# Nanobody recognition of a STAS domain-containing protein

The target was a STAS domain-containing protein from a Planctomycetota bacterium.

Target sequence: MNVSPVVQQEENGVHIVSFQHDQQGQANADLVLTYFANEFLPGTAGHRRLVIDLTGVLSLNSASLGPLVQKLREMHDLDGHLALTGVTSPALKEIFALTRFDKVFPIYATRAEAIAAVRGPANAK

Starting nanobody sequence, with residues numbered sequentially along each chain: QVQLVESGGGSVQAGGSLRLSCVASGDISSVQQYGWFRQAPGKEREGVAALFLAVDKTYYADSVKGRFTVSLDNAKNTVYLQMNSLKPEDTALYYCAALVFGGSLSDALGFKFYWGQGTQVTVSA

Here is the predicted structure of the unmutated complex.
Amino acid sequence: MNVSPVVQQEENGVHIVSFQHDQQGQANADLVLTYFANEFLPGTAGHRRLVIDLTGVLSLNSASLGPLVQKLREMHDLDGHLALTGVTSPALKEIFALTRFDKVFPIYATRAEAIAAVRGPANAK
Amino acid sequence: QVQLVESGGGSVQAGGSLRLSCVASGDISSVQQYGWFRQAPGKEREGVAALFLAVDKTYYADSVKGRFTVSLDNAKNTVYLQMNSLKPEDTALYYCAALVFGGSLSDALGFKFYWGQGTQVTVSA
Repeated sequence: MNVSPVVQQEENGVHIVSFQHDQQGQANADLVLTYFANEFLPGTAGHRRLVIDLTGVLSLNSASLGPLVQKLREMHDLDGHLALTGVTSPALKEIFALTRFDKVFPIYATRAEAIAAVRGPANAK
Repeated sequence: QVQLVESGGGSVQAGGSLRLSCVASGDISSVQQYGWFRQAPGKEREGVAALFLAVDKTYYADSVKGRFTVSLDNAKNTVYLQMNSLKPEDTALYYCAALVFGGSLSDALGFKFYWGQGTQVTVSA
């Protein structure tokens, strides 16, 4: 059976989205693109605490960045919190830097840090 | 297509103030970010300030933080950069920029910066 590349978990009231990896530790680029384009926004609707773990995602394009930015807006409207982690590939870091979205998305080095950040009452940077 | 026209540059003594304007026109409903960049002779272009429209957040380079303010007048589609306490090292050609998400499936990145022609700021000691 084909299985969605996305892994969804709940941890301490935080909804976590991550991706299955191949033998090289990489997420399938086409499946990631399809997920963000078609499934991400409806599948994460209503969650006030959301972590997106991009570990294994080597690059993104507008079909993925657009939904991510729209989720930020949705979280603002919900008085919710979004954090990213797993922004580790050089290409992915460059896309965030070029768009300057690294100044807007809260990005953390580890999943544990991202979870703590969206659960915390205080420190929205 | 987005068109950006800067104005308000000029010469001023150190400690003075200037206000730059940038009138945006064209397909501006999809603009995600307005920003100001500057380039001094013989140096690389650097980001000075940004306004992230989806989340109502601003960013400033450390060298200008506390002295410069970016704002947007939606009724006039005009981006401003208020520059106070100007220093000779602020001398540069200042560019307005707009980041737009493209809807085109043929665009691998799916975003594009549009740039104005620039307006010169010269700060004398």

All structures and effects on binding were computed from a model's assessment of the interface, and none was measured.

## 1. F101L/F113W

Both swaps lay in the binder's CDR3 loop. Its Phe101 rested against target Leu65, Gly66 and Phe101, while its Phe113 only grazed target Leu98.

The mutant ranked higher and became the parent sequence. Leu101 kept the contacts with target Leu65 and Phe101, and Trp113 packed against target Thr99 while hydrogen-bonding to the Leu98 backbone. Elsewhere, binder Ala49 gained a backbone hydrogen bond to target Arg100, and binder Leu109 lost one to target Ser62. Tryptophan's ring NH, a donor that phenylalanine lacks, may have helped, although the swaps were not tested separately.

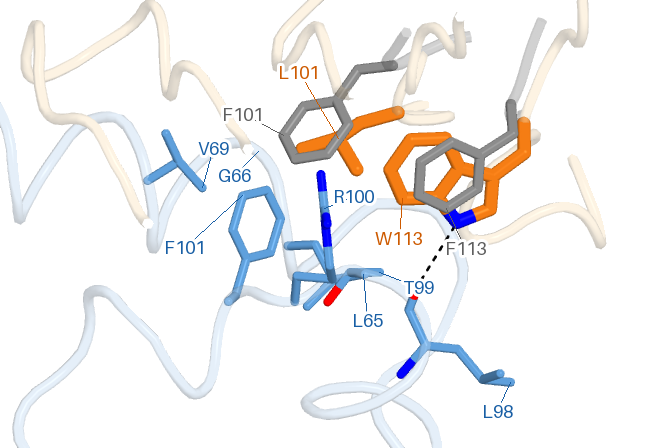
F101L/F113W near target Leu65, Leu98, Thr99 and Phe101, with old side chains gray, new ones orange and target residues blue. In every panel, a dashed line is a polar contact in that particular model; the text goes by what most predictions agree on, which may be fewer bonds.

## 2. F52E/L101M

In CDR2, binder Phe52 lay against target Arg100, Phe101, Lys103 and Val104. Binder Leu101 touched target Leu65 and Phe101.

The modelled interaction became much weaker, and the binder could not be placed reliably. Glutamate might seem suited to the nearby positive charges, but it probably could not replace the ring's broad nonpolar surface. The methionine may also have contributed.

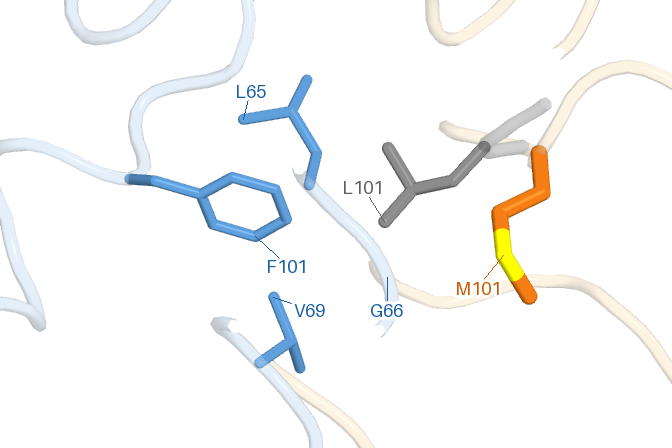
L101M laid onto the parent's pose, near target Leu65, Val69 and Phe101.

## 3. Y34F/V55G/L101M

Tyr34 in CDR1 had no steady partner on the target, Val55 in CDR2 touched target Leu72, and binder Leu101 met target Leu65 and Phe101.

This mutant ranked far lower. Met101 kept the leucine's partners and added target Ser62, but Gly55 lost target Leu72 and only brushed Arg73 and His76. Other contacts shifted, with binder Phe52 leaving target Lys103. Removing valine's side chain plausibly uncovered part of the target helix and loosened CDR2, though the other swaps could share the blame.

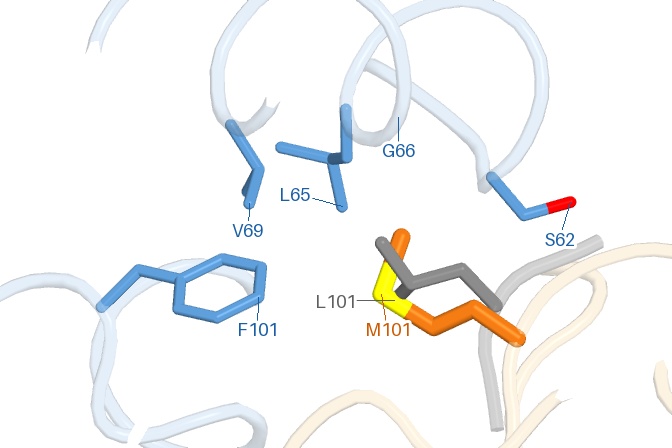
L101M beside target Ser62, Leu65 and Phe101.

## 4. Y34F/G35F/Y59F

In CDR1, Tyr34 made no lasting target contact and Gly35 lay just within reach of target Arg100. Tyr59 in CDR2 leaned on target Lys103.

The swaps were predicted to diminish binding sharply, and no dependable complex emerged. Two merely removed a hydroxyl, so the likeliest difficulty was a bulky ring at binder position 35 crowding target Arg100.

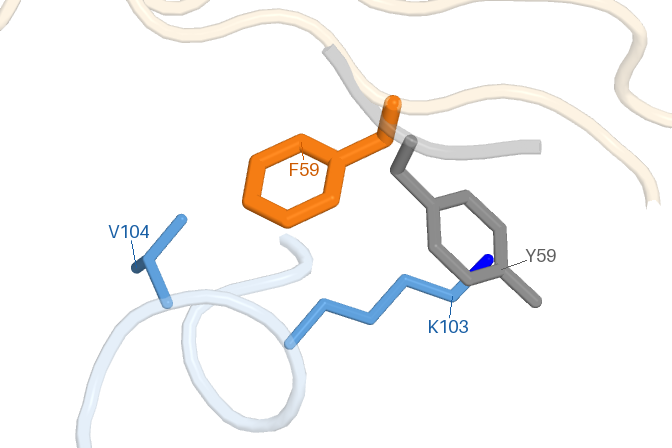
Y59F beside target Lys103 and Val104.

## 5. L99Q/S104D

Within CDR3, Leu99 packed against target Thr99 and Phe101, whereas Ser104 had no consistent partner.

The pair ranked far below the parent sequence. Gln99 hydrogen-bonded to the backbone of target Thr99 but lost the leucine's packing, and Asp104 scarcely reached target Ser62. Binder Trp113 lost its hold on target Leu98 and Thr99, and binder Phe52 left target Phe101. A new hydrogen bond was apparently poor compensation for disturbed nonpolar packing.

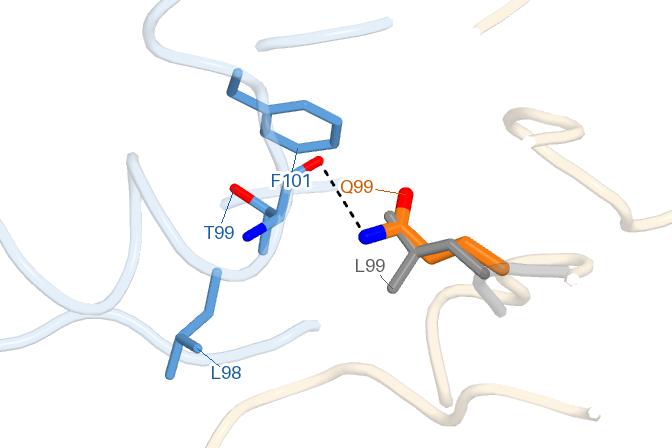
L99Q near target Leu98, Thr99 and Phe101.

## 6. G103D/F111M

Gly103 of CDR3 skimmed target Ser62, and Phe111 in the same loop covered target Ile95, Leu98 and Thr99.

The modelled interaction weakened. Asp103 still only skimmed the serine, and Met111 retained Thr99 alone of the ring's partners. Neighbouring binder residues gained contacts with target Ser62 and Ala37, but these probably did not offset exchanging a broad ring for a narrow, flexible chain.

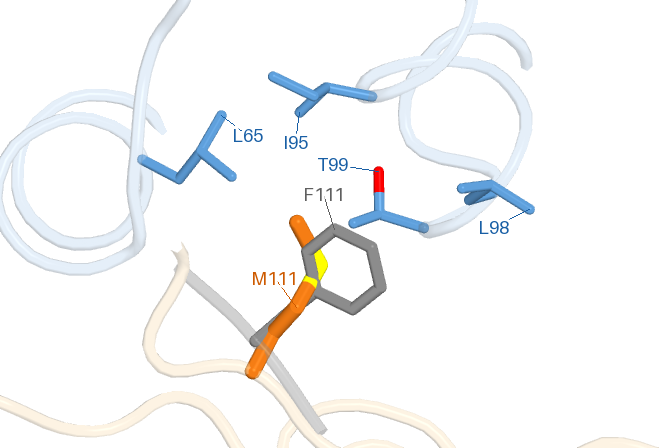
F111M near target Ile95, Leu98 and Thr99.

## 7. L101R/G103S/W113F

Binder Leu101 sat against target Leu65 and Phe101, and binder Gly103 grazed target Ser62. Binder Trp113 engaged target Thr99 and the Leu98 backbone.

Predicted binding diminished greatly, leaving no trustworthy pose. Arginine would have brought a charge onto a nonpolar patch, while phenylalanine could not donate tryptophan's hydrogen bond. Either might have mattered.

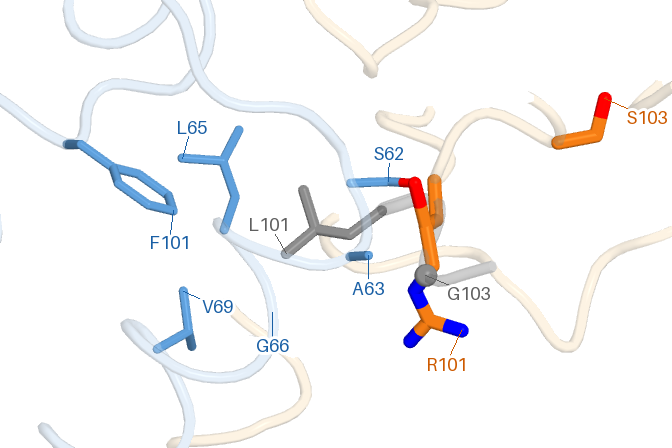
L101R/G103S near target Ser62, Leu65 and Phe101.

## 8. A50S/F52Y/G110R

In CDR2, Ala50 lightly touched target Arg100, and Phe52 packed against target Arg100, Phe101, Lys103 and Val104. Gly110 in CDR3 brushed target Ser62 and Leu65.

The ranking was essentially unchanged, so the parent sequence was kept. Ser50 hydrogen-bonded to target Arg100, and Tyr52 bonded to that residue's backbone while keeping most of the ring's packing. Arg110 made a backbone hydrogen bond to target Ser62. However, binder Gln33 and Ala49 lost their bonds to target Arg100, suggesting an exchange of polar partners with little net gain.

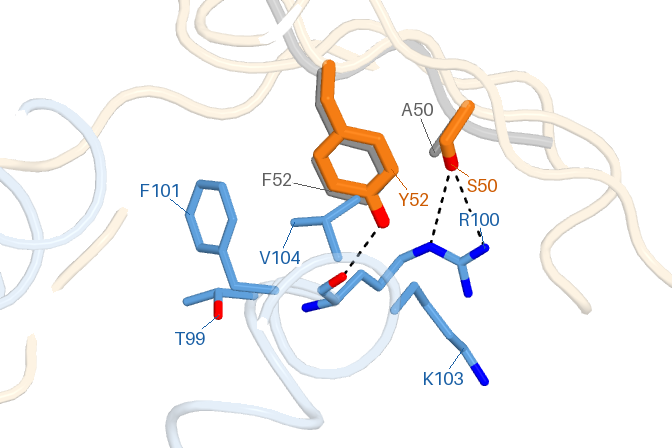
A50S/F52Y near target Arg100, Phe101 and Val104.

## 9. G35D/T58A/L109G

Gly35 in CDR1 barely reached target Arg100, Thr58 in CDR2 had no steady target contact, and Leu109 in CDR3 grazed target Ser62.

The combination was predicted to boost binding and became the new parent sequence. Asp35 formed a salt bridge with target Arg100, which lost its hydrogen bonds to binder Gln33 and Ala49. Binder Phe52 also gave up target Phe101. Ala58 found no partner, and Gly109 lay lightly along target Leu60, Asn61, Ser62 and Leu65. Pairing a short acidic side chain with the arginine was the most evident explanation, although glycine may also have let CDR3 settle more comfortably.

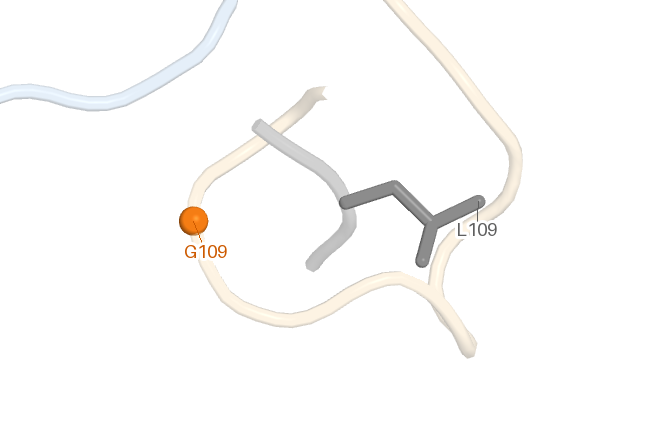
L109G with the old binder laid onto the new pose, and no target residue close enough to be drawn.

## 10. D35R/L101A/G110D

Binder Asp35 paired with target Arg100. In CDR3, Leu101 covered target Leu65 and Phe101, and Gly110 just touched target Ser62.

The mutant ranked much lower and had no reliable bound arrangement. Arg35 probably repelled the target arginine, and alanine would have covered less of the nonpolar patch than leucine.

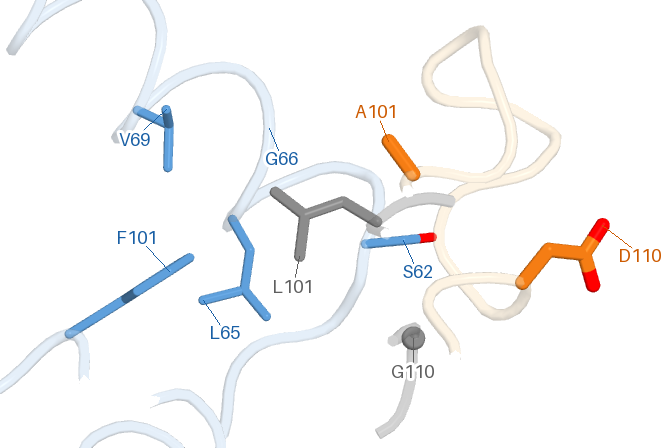
L101A/G110D laid onto the parent's pose, near target Ser62, Leu65 and Phe101.

## 11. F52E/F111W

Two binder rings were exchanged: Phe52, which met target Arg100, Lys103 and Val104, and Phe111, which met target Leu98 and Thr99.

A much weaker modelled interaction followed, with the binder's position uncertain. Both mutants carrying Glu52 had now fared badly, consistent with a need for a ring there, but neither isolated the swap. Tryptophan might also have been too large at position 111.

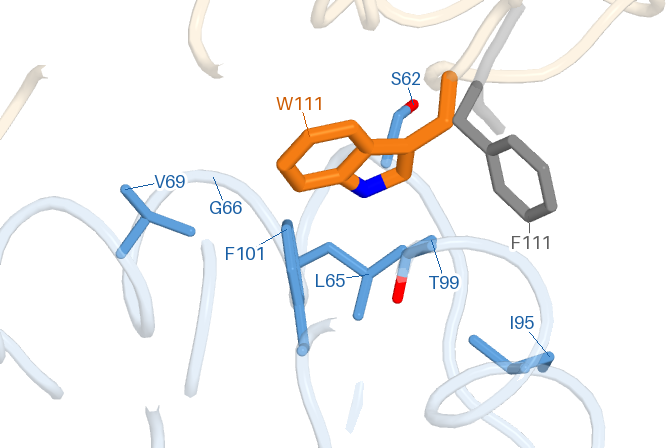
F111W laid onto the parent's pose, near target Leu65, Ile95 and Thr99.

## 12. V55I/L99I/L101F

Binder Val55 contacted target Leu72 and His76. In CDR3, Leu99 and Leu101 shared target Phe101 and touched target Thr99 and Leu65, respectively.

Together the swaps were predicted to diminish binding severely, and no credible pose was available to explain why. All three stayed hydrophobic, and the starting design had accommodated phenylalanine at 101, so the shape of the isoleucines may have been the problem.

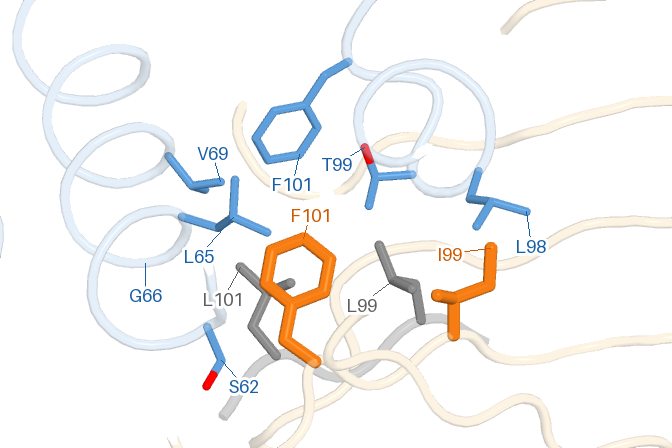
L99I/L101F near target Leu65, Thr99 and Phe101.

## 13. Q33N/F52A/L101I

Gln33 in CDR1 hydrogen-bonded to the backbone of target Thr99. Binder Phe52 lay on target Arg100, Lys103 and Val104, and binder Leu101 on target Leu65 and Phe101.

The result ranked far lower, without a convincing placement. Asparagine may have been too short for the bond, alanine removed the ring, and isoleucine branched closer to the backbone. Their effects could not be separated.

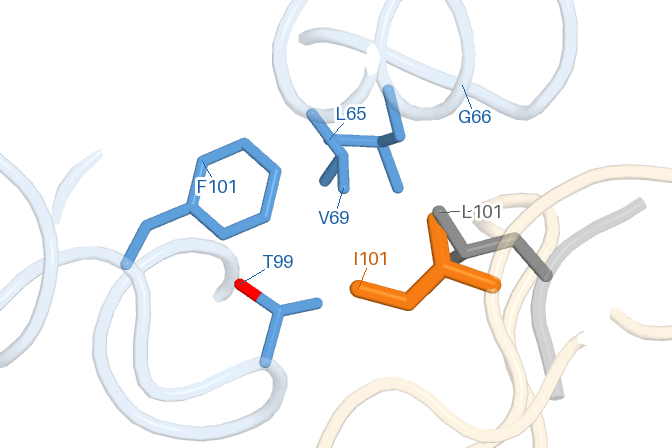
L101I near target Leu65, Val69 and Phe101.

## 14. D35N/L99E/G102T

Binder Asp35 held the salt bridge to target Arg100. In CDR3, Leu99 rested on target Thr99 and Phe101, and Gly102 skimmed target Ser62.

The modelled interaction grew far weaker, and new contacts could not be assigned. Plausible causes included neutralizing the arginine's partner and putting a charge where leucine had packed. Glutamate, like glutamine earlier, seemed ill suited to binder position 99.

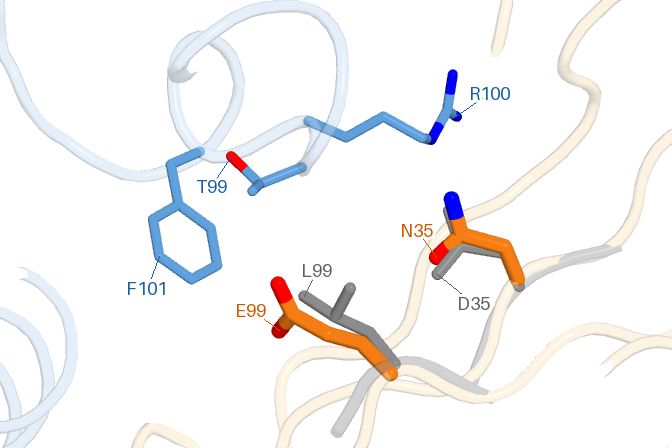
D35N/L99E laid onto the parent's pose, beside target Thr99, Arg100 and Phe101.

## 15. D35G/F52I/A54L

Binder Asp35 and Phe52 both engaged target Arg100, with the ring also reaching target Lys103 and Val104. Ala54 in CDR2 sat against target Arg73.

These swaps were expected to diminish binding greatly, and the pose was unresolved. Earlier designs had docked with Gly35, so the missing salt bridge was probably not the whole cause. Isoleucine may have replaced the flat ring poorly, or leucine may have crowded the target helix.

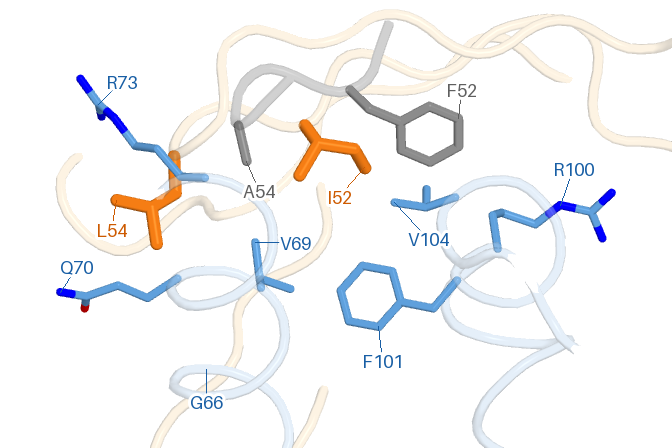
F52I/A54L near target Arg73, Arg100 and Val104.

## 16. D35G/G109L/W113F

Three binder positions returned to their starting residues. Asp35 had paired with target Arg100, and Gly109 had brushed target Leu60, Asn61, Ser62 and Leu65. Trp113 had bonded to the target's Leu98 backbone and packed against its Thr99 and Arg100.

The mutant ranked lower. Gly35 only grazed target Arg100, Leu109 brushed target Leu60 and Asn61, and Phe113 kept just target Thr99. Extra packing by binder Phe52 and Leu101 apparently did not make up for the lost salt bridge and hydrogen bond.

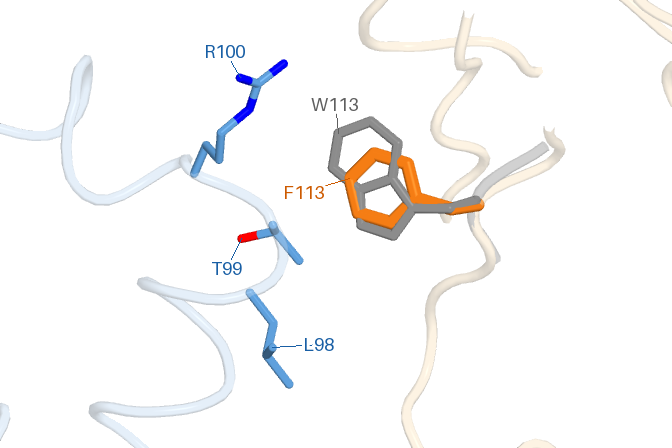
W113F beside target Leu98, Thr99 and Arg100.

## 17. A54E/V55H/G109H

In CDR2, Ala54 touched target Arg73, and Val55 touched target Leu72 and His76. Binder Gly109 lay lightly against target Leu60, Asn61, Ser62 and Leu65.

The modelled interaction became much weaker, with no well-defined complex. Each swap put a larger, more polar side chain near the target, so crowding may have outweighed any attraction between Glu54 and target Arg73.

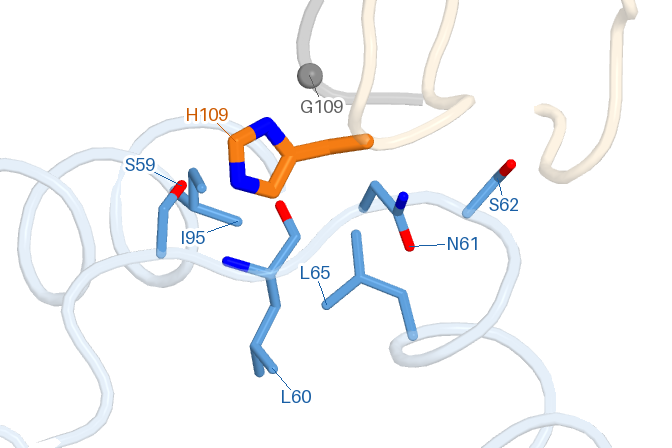
G109H laid onto the parent's pose, near target Leu60, Asn61, Ser62 and Leu65.

## The best design and what the predictions favored

Mutant 9 was the best overall, carrying G35D/T58A/F101L/L109G/F113W relative to the start. It ranked far higher than the starting nanobody, and its interface was predicted with moderate confidence.

Final sequence: QVQLVESGGGSVQAGGSLRLSCVASGDISSVQQYDWFRQAPGKEREGVAALFLAVDKAYYADSVKGRFTVSLDNAKNTVYLQMNSLKPEDTALYYCAALVLGGSLSDAGGFKWYWGQGTQVTVSA

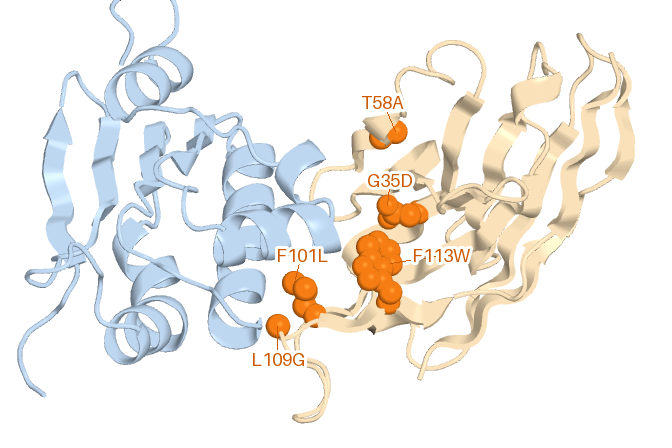
The final complex, with the target pale blue, the binder pale orange and side chains that differ from the start as orange spheres.

The predictions favored a binder that surrounded the target segment from Leu98 to Val104. Target Arg100 was met by an acidic side chain at binder position 35 and by the rings of Phe52, Trp113 and framework Phe37. Binder Gln33 and Trp113 supplied hydrogen bonds to the target backbone. Tyrosine appeared acceptable at position 52, though its mutant's new hydrogen bonds brought no net gain.

Around this centre, the predictions favored closely fitted nonpolar residues on the binder: leucines at 99 and 101 against target Phe101, phenylalanine at 111, and compact Ala54 and Val55 against the helix bearing target Leu72 and Arg73. Glycine suited binder position 109.

Because every mutant combined swaps, these preferences remained inferences. The changes to avoid, on this evidence, were removing the ring at binder position 52, placing bulk or positive charge at 35, making 99 or 101 polar, and enlarging 54 or 55.